Sequence changes in an antibody Fv designed against acyl carrier protein

The target is an acyl carrier protein from Eubacteriales: MLEKMKEILAEQLGCDADMITEETSFKDDLGADSLDLLEVIMALEDEYGIEMNTEDLSDLNTVGDVMNYLKESGIEI

The starting Fv, numbered sequentially along each chain, is: VH: QVQLQQWGAGLLKPSETLSLTCAVYGGSLSDARLSWIRQPPGKGLEWIGEINESGSANYNPSLKSRVTMSVDTSKNQFSLKVSSVTAADTAVYFCARALFGSEYKIVWGKGTTVTVSS VL: QSVLTQPPSASGTPGQRVSISCSGSSSNIESKLVWWYQQLPGTAPKLLIFGNRKRPSGVPDRFSGSKSGTSASLAISGLRSEDEADYYCAAKDGKLKAWVFGTGTKVTVL

Modelled complex:
């Protein structure tokens, strides 16, 4: 669910989980650089047991983008 | 397809300033991590530093006092200067560029050999 | 701490599996992602593995990476003569605020 994902994001990016929404931008709202985003993606893969396509990483600009990817991969959000 | 072309003086005397330039073709400097890495003869790779399009840079702490990087967005180029060179600065110098969200598509220049005479 | 440690060499015959270790610390390999580069003689490094285990497009699946604690490993299965090269691990170091590279491993195909 979204709460678990928010916990992972907050831990990886050093931010407040309560401030995260689907519209939150990794770069613009959280100050994440490209390495930070990759770290987040790897943590989510480990948590949910999935393998994200490398071509899809460039399309993940917001938390909502990640949620949609997880949902399309069969993860209950 | 992004390509990098790099150039600069290849032979220096001790105490001179090393100056190298890297031009980006097929892509912009926007949202890019622009790096310099060097490799002394027969040795491994050493990260020198990185800079973004705004001119914000981070340098290897062991080199920081002698290193300056810059960007020229009008020419789509970024540059490296290393002051007070010695023979220890003899190396092949590489530039590299990676984009936000596409770090795995990092592109390297072909390298510039710099020799500092003894 | 500022340099990741690799064995200086590794070797195998065609078809064998070769593994290369990379030892670091809590400020780099343990807490940050590991990258692996292949460098053929006279050329720039080429990225083989990013994000501990991910392969860029065009890198054969016989290259694989893994990480446990402060150590990482690159494996080359089905060794081929064109795999003869130098291999470097790399990671960002959170204390140095800098990229650190491994000492390099020369792989020889016998």
């Amino acid at each position: 669910m979204l709460e678990k994902m928010k916990e992972i994001l907050a831990e990886q990016l050093g931010c407040d989980a309560d401030m995260i929404t689907e519209e939150t931008s990794f770069k613009d709202d959280l100050g994440a650089d490209s390495l930070d985003l990759l770290e987040v993606i790897m943590a989510l893969e480990d948590e949910y047991g999935i393998e994200m396509n490398t071509e899809d990483l460039s399309d993940l600009n917001t938390v909502g983008d990640v949620m949609n990817y997880l949902k399309e991969s069969g993860i209950e959000i | 397809q992004v390509q990098l072309q790099q150039w600069g003086a290849g032979l220096l005397k001790p105490s001179e300033t090393l100056s190298l330039t890297c031009a980006v073709y097929g892509g912009s400097l926007s949202d890019a991590r622009l790096s310099w890495i060097r490799q002394p003869p027969g040795k491994g790779l050493e990260w020198i530093g990185e800079i973004n399009e705004s001119g914000s840079a981070n340098y290897n702490p062991s080199l920081k006092s002698r290193v300056t990087m810059s960007v020229d967005t009008s020419k789509n180029q970024f540059s490296l200067k290393v002051s007070s060179v010695t023979a220890a600065d003899t190396a092949v110098y590489f530039c590299a560029r990676a984009l936000f969200g596409s770090e795995y598509k990092i592109v390297w220049g072909k390298g510039t050999t710099v020799t500092v005479s003894s | 701490q500022s340099v990741l440690t690799q064995p200086p060499s590794a070797s195998g015959t065609p078809g064998q599996r070769v593994s290369i270790s990379c030892s670091g610390s809590s400020s780099n390999i343990e807490s940050k992602l590991v990258w692996w580069y292949q460098q053929l003689p006279g050329t720039a490094p080429k990225l083989l593995i990013f994000g501990n285990r991910k392969r860029p497009s065009g890198v054969p699946d016989r290259f694989s990476g893994s990480k446990s604690g402060t150590s990482a490993s690159l494996a080359i299965s089905g060794l081929r003569s064109e795999d003869e090269a130098d291999y470097y691990c790399a990671a960002k170091d959170g204390k140095l605020k800098a990229w650190v590279f491994g000492t390099g491993t020369k792989v020889t195909v016998l």

All structures and shifts in binding described here are computed predictions, not measurements.

Round 1 introduces light K32→G, and predicted affinity is essentially unchanged. This CDR-L1 lysine only grazes target E39, as does the glycine, which suggests that its charge contributes little in the starting pose. The starting design remains the baseline, the best design so far and the one on which the next change is made.

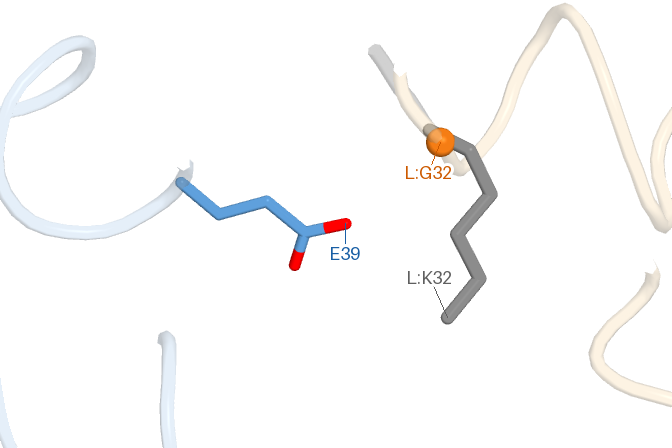
Light K32→G beside target E39, with the old side chain in gray, the new one in orange and the target in blue. These views use one predicted model apiece and draw its polar contacts as dashes; the text follows the consensus of the predictions, so the two can differ.

With heavy L99→E + heavy S102→D + light K54→Y, the round 2 design is predicted to bind much worse. In the baseline, light K54 in CDR-L2 forms salt bridges with target E45 and E51, rests against target M42 and hydrogen-bonds to the backbone of target M52, while the two heavy residues make only marginal contact. The variant cannot be placed reliably on the target. Removing a positive charge and adding two negative ones plausibly suits this acidic protein poorly, though the effects cannot be separated.

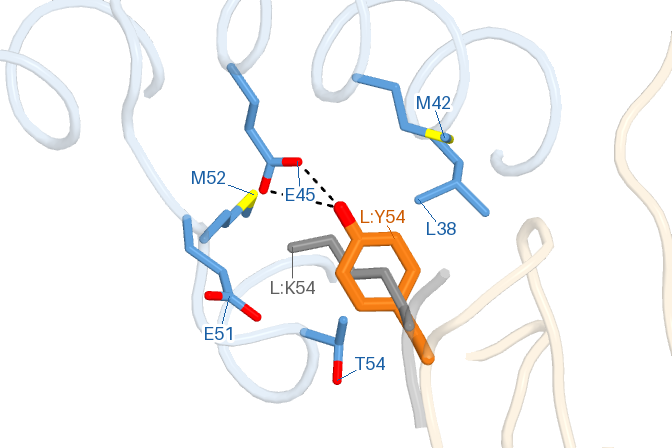
Light K54→Y with target M42, E45, E51 and M52.

Round 3 tests heavy F100→L in CDR-H3, and predicted affinity increases. The phenylalanine lies against target K27, D33 and S34, whereas the leucine just reaches target S34. The backbone of heavy G101 now hydrogen-bonds to that serine and light K32 pairs with target E39, although heavy D31 loses its salt bridge with target K27. The smaller side chain may let the loop settle more favorably at the start of the target helix. The change enters the baseline.

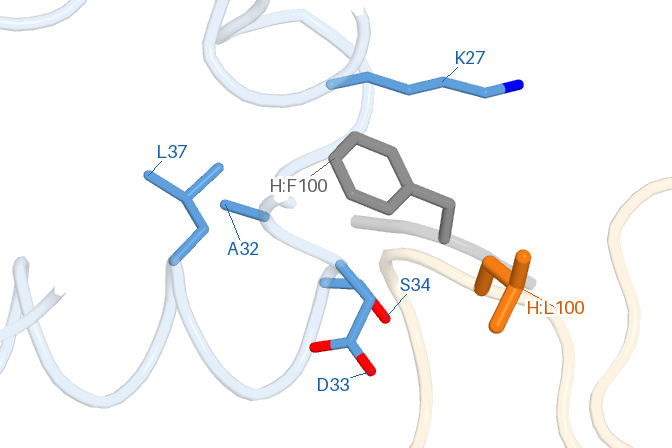
Heavy F100→L near target K27, D33 and S34.

Predicted affinity decreases in round 4, with heavy L34→F + heavy L100→F + light E30→G. The restored phenylalanine again meets target D33 and S34, and heavy G101 loses its hydrogen bond to target S34. Neither of the other positions has a lasting target contact before or after. The reversal of round 3 is the likeliest cause, but indirect effects on loop shape remain possible.

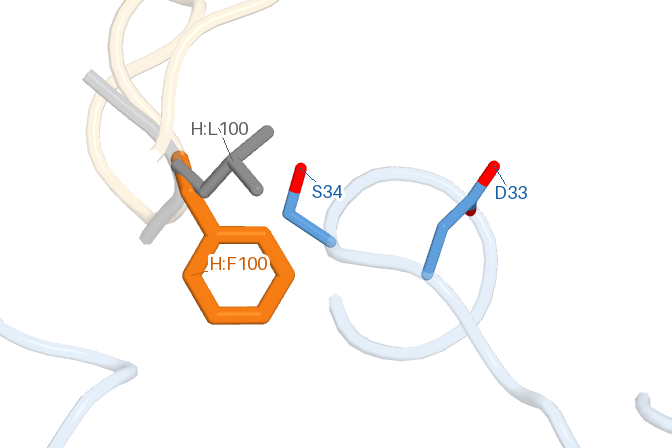
Heavy L100→F beside target D33 and S34.

In round 5, light S31→G leaves predicted affinity about where it was. The CDR-L1 serine brushes target E39, and the glycine makes no sustained contact. The hydroxyl appears to add little, and the baseline keeps its serine.

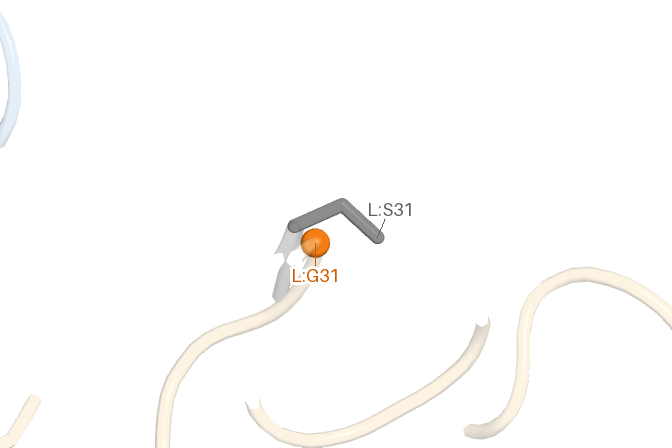
Light S31→G, with no target residue near enough to be drawn.

Round 6 makes light R53→V in CDR-L2, and predicted affinity decreases sharply. The arginine lies across target M42 and forms salt bridges with target E45 and E45's helical neighbor, target D46. Valine keeps none of these contacts, and the adjacent light K54 also loses its hydrogen bond to the backbone of target M52. This single change shows the importance of the arginine, probably because it offers both a long aliphatic stem for the methionine and a positive tip for the carboxylates.

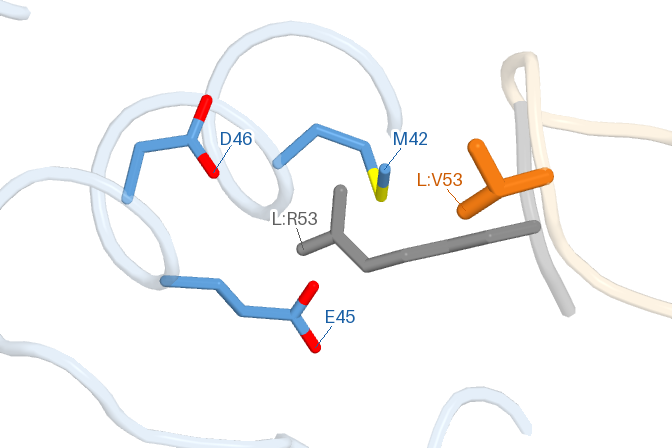
Light R53→V with target M42, E45 and D46.

The round 7 combination, heavy G101→P + light S31→K + light G51→E, is predicted to bind far worse. In the baseline, heavy G101 uses its backbone to hydrogen-bond with target S34 and the backbone of target L57, and light G51 sits just within reach of target L38 and M42. No dependable pose emerges for the variant. Proline restricts the backbone and lacks an amide hydrogen, and glutamate would bring charge to a hydrophobic patch, so either could be responsible.

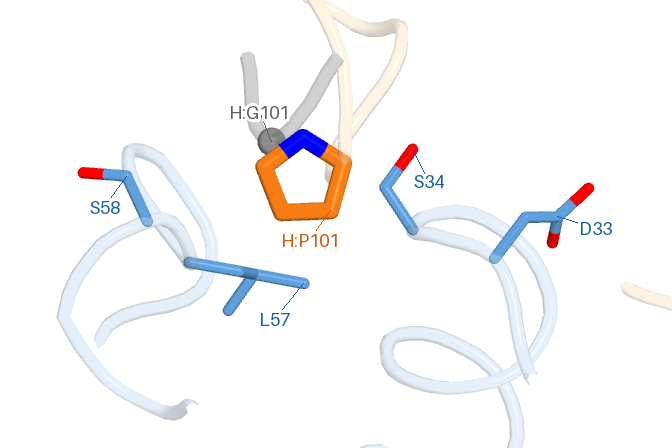
Heavy G101→P, laid onto the baseline pose, near target D33, S34, L57 and S58.

Round 8 combines heavy S102→D + light K32→G + light K54→Y, with a large decrease in predicted affinity. The tyrosine still contacts target M42 and T54 and hydrogen-bonds to target E45, but the salt bridges to target E45 and E51 and the bond to the target M52 backbone are gone. Light G32 gives up the salt bridge to target E39, and heavy D102 only skims target S58. Neutral contacts seem a poor substitute for charge pairing here.

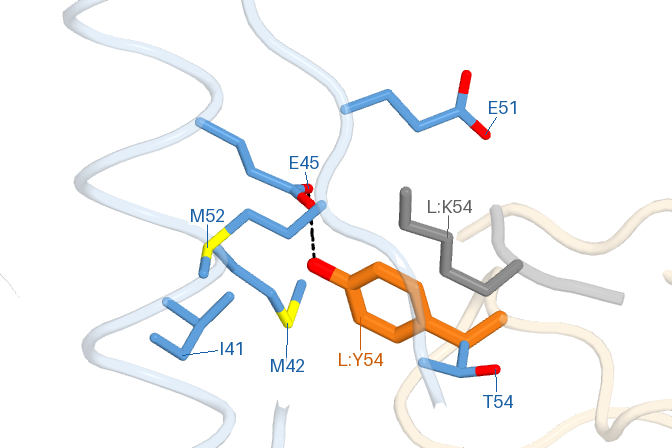
Light K54→Y among target M42, E45, E51, M52 and T54.

In round 9, light G51→K alone is predicted to bind much worse. The model finds no trustworthy arrangement of the complex, so there are no new contacts to inspect. Because this CDR-L2 glycine faces target L38 and M42, a long, charged side chain probably fits badly there. Positive charge evidently does not help everywhere, even against an acidic target.

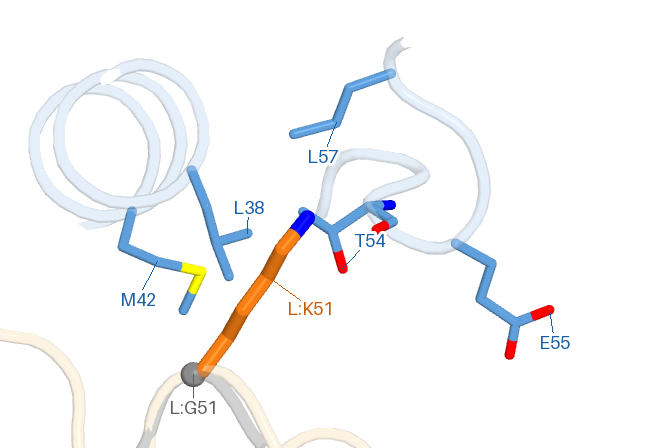
Light G51→K, laid onto the baseline pose, near target L38, M42 and T54.

Round 10 tries heavy L100→F + light K32→N + light K54→Y, and predicted affinity decreases steeply. Light Y54 spreads over target L38, M42, E45 and T54 and hydrogen-bonds to target E45, but again lacks the lysine's salt bridges. Light N32 loses contact with target E39, and heavy F100 hardly meets target S34. All three variants carrying light Y54 fare very poorly, which points to a need for the lysine, although none isolates it.

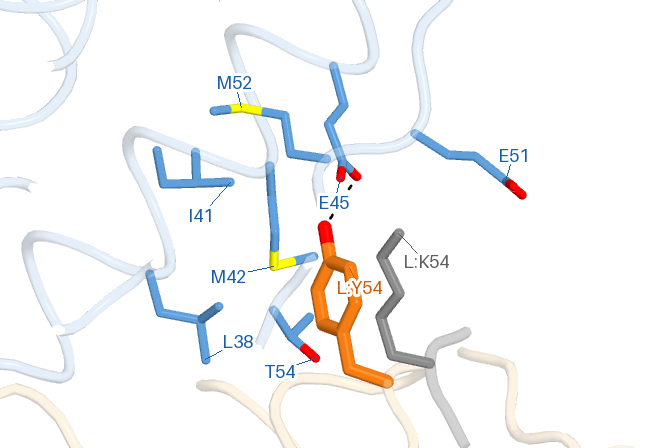
Light K54→Y with target L38, M42, E45, E51 and T54.

Heavy G101→S, in round 11, is predicted to bind worse. The glycine's backbone hydrogen bonds with target S34 and L57 give way to faint contact with target S34 and S58. Heavy D31 and heavy R33 gain salt bridges, but light K32 loses its pairing with target E39 and light W99 comes away from target L35. Even a small side chain may disturb a loop conformation that glycine adopts easily.

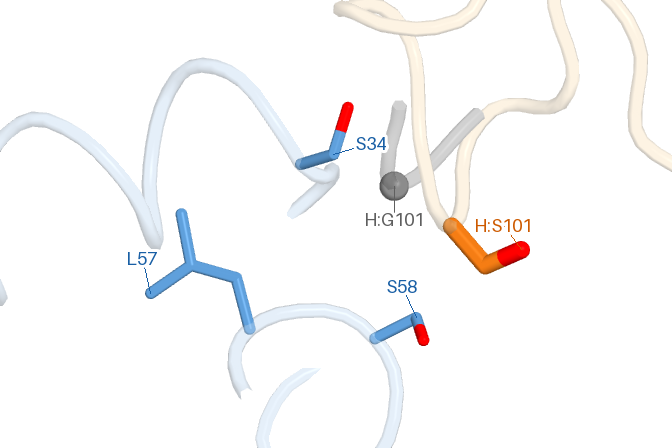
Heavy G101→S beside target S34, L57 and S58.

Round 12 applies heavy G101→P + heavy E103→R + light L33→G, and predicted affinity decreases greatly. Besides the glycine, this replaces heavy E103, which hydrogen-bonds to target S34 and leans on target L35, and light L33, which nestles against target L38, E39 and M42. All three hold the same target helix in the baseline, but without a reliable pose for the variant the loss cannot be apportioned.

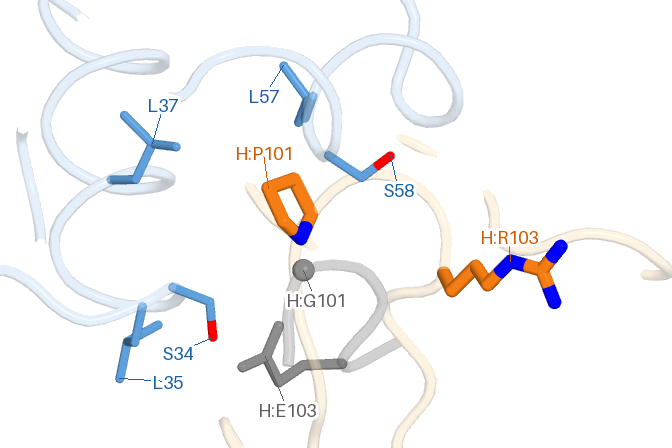
Heavy G101→P + heavy E103→R near target S34, L35, L37 and L57.

For heavy L100→F + heavy G101→Y + light G51→K in round 13, binding is predicted to be far worse. The placement of the variant is uncertain. It undoes the gain of round 3, puts a bulky ring where even serine was unfavorable, and repeats the lysine that sufficed for a large loss in round 9. The baseline is still the round 3 design.

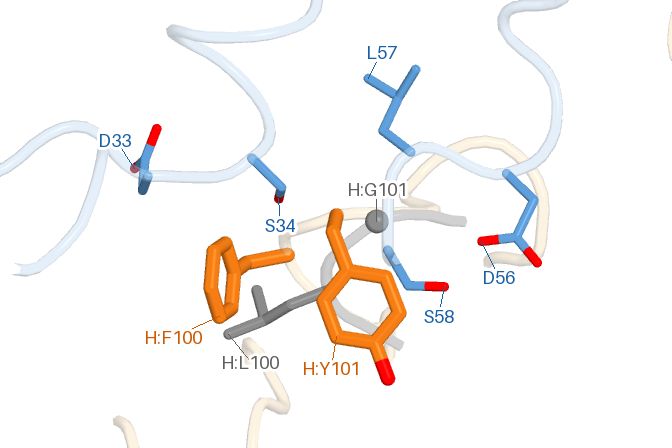
Heavy G101→Y + heavy L100→F, laid onto the baseline pose, near target D33, S34, L57 and S58.

Round 14 makes the framework change light F50→Y, and predicted affinity increases. The ring stays against target T54, and the added hydroxyl allows a hydrogen bond to the same residue. Elsewhere, heavy R33 gains a salt bridge with target D33, while heavy G101 loses its bond to target S34 and light K32 its pairing with target E39. The gain plausibly comes from adding a polar bond while preserving the packing. Light Y50 joins heavy L100 in the baseline.

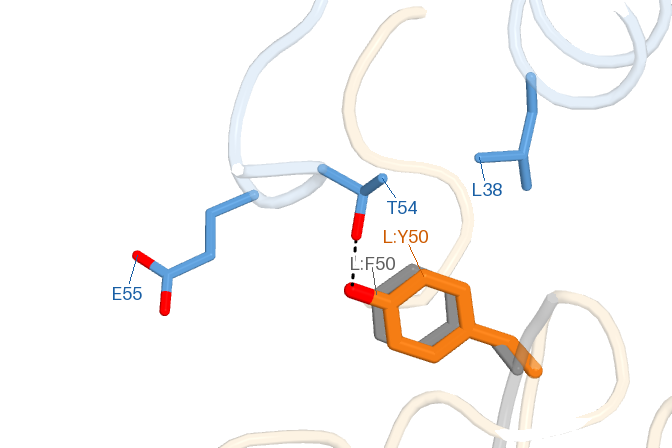
Light F50→Y with target L38, T54 and E55.

With light K32→Y, the round 15 design is predicted to bind worse. The tyrosine lies against target E39, which the lysine only brushed, but the pose shifts. Heavy G101, S102 and E103 lose their hydrogen bonds to target L57, E55 and S34, respectively. New contacts, including salt bridges from heavy D31 to target K27 and from heavy R33 to target D36, apparently do not make up for this, and the change is set aside.

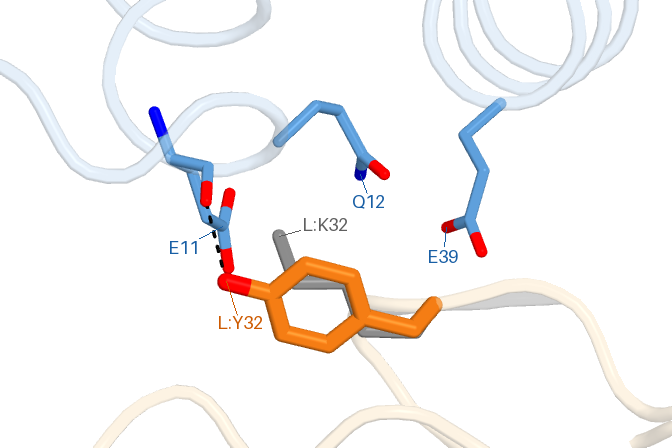
Light K32→Y near target E11, Q12 and E39, with the baseline binder laid onto the new pose.

Round 16 brings heavy R33→H + heavy G101→K + light Y50→F, and a large decrease in predicted affinity. In CDR-H1, histidine keeps neither the arginine's salt bridge with target D33 nor its packing against target L35. Heavy K101 hydrogen-bonds to target N61 but loses the backbone pairing with target L57, and light F50 forfeits the hydrogen bond to target T54. Each change removes a baseline interaction, so all three may contribute.

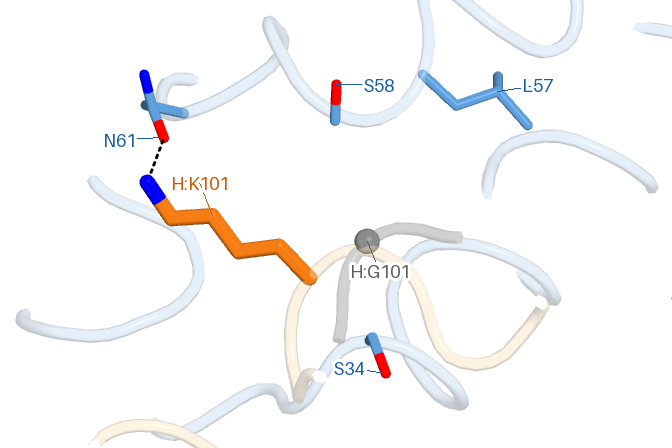
Heavy G101→K with target S34, L57, S58 and N61.

In round 17, heavy L100→Q + light K32→Y + light G51→V is predicted to bind better. Where leucine only rested against target S34, glutamine also hydrogen-bonds to its side chain and backbone. Light V51 fits against target L38 and M42, suggesting that this patch accepts a compact hydrophobic group, unlike the charged ones tried earlier. Light Y32 lies against target E39, which gains a hydrogen bond from the backbone of light L33, and heavy G101 regains its bond to target S34. No single change can be credited, particularly as the tyrosine alone was unfavorable in round 15. All three enter the baseline.

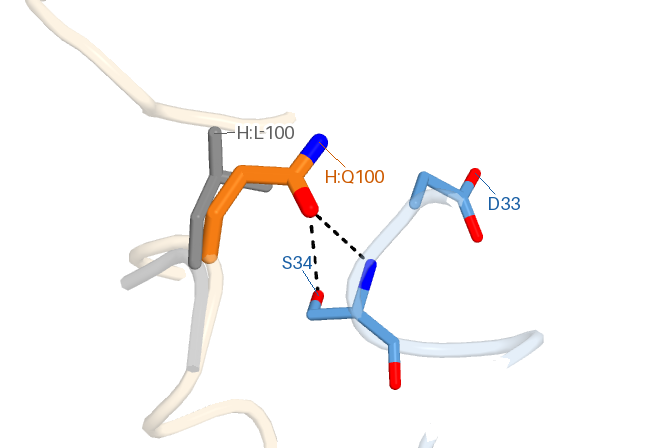
Heavy L100→Q beside target D33 and S34.

Round 18 tests heavy G101→Q + heavy S102→L + light W99→K, and predicted affinity decreases sharply. In the baseline, heavy G101 hydrogen-bonds to target S34, heavy S102 bonds to the backbone of target E55, and light W99 in CDR-L3 covers target L35. The variant yields no credible pose. Crowding CDR-H3 and replacing an aromatic surface with a charge are both plausible causes, and the changes are dropped.

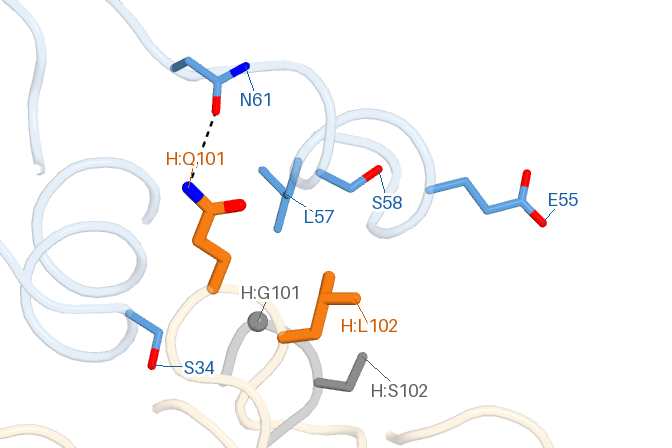
Heavy G101→Q + heavy S102→L near target S34, E55, L57 and S58.

The best design overall is that of round 17, which is predicted to bind far better than the start and has a confidently modelled interface. It carries heavy F100→Q + light K32→Y + light F50→Y + light G51→V: VH: QVQLQQWGAGLLKPSETLSLTCAVYGGSLSDARLSWIRQPPGKGLEWIGEINESGSANYNPSLKSRVTMSVDTSKNQFSLKVSSVTAADTAVYFCARALQGSEYKIVWGKGTTVTVSS VL: QSVLTQPPSASGTPGQRVSISCSGSSSNIESYLVWWYQQLPGTAPKLLIYVNRKRPSGVPDRFSGSKSGTSASLAISGLRSEDEADYYCAAKDGKLKAWVFGTGTKVTVL

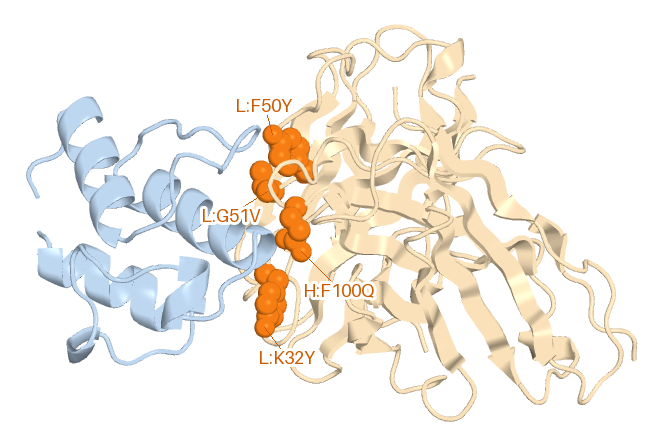
The final complex, with the target in pale blue, the binder in pale orange and the side chains that differ from the start as orange spheres.

The predictions favor a binder that covers the hydrophobic helix face of target L35, L38 and M42 and pairs with the acidic residues around it. Light L33, W35, V51 and W99 supply the nonpolar cover. Long, positive side chains are favored at light R53, facing target E45 and D46, and, on less direct evidence, at light K54 and heavy R33, facing target E45 and D33 respectively. Hydrogen bonds complete the interface: light Y50 to target T54, heavy Q100, G101 and E103 to target S34, and heavy S102 to the backbone of target E55.

The predictions disfavor removing those positive charges, placing a long, charged residue at light 51, or returning to phenylalanine at heavy 100. They favor glycine at heavy 101 over every replacement tried, though only serine was tested alone. Tyrosine at light 32 is supported only in the company of heavy Q100 and light V51.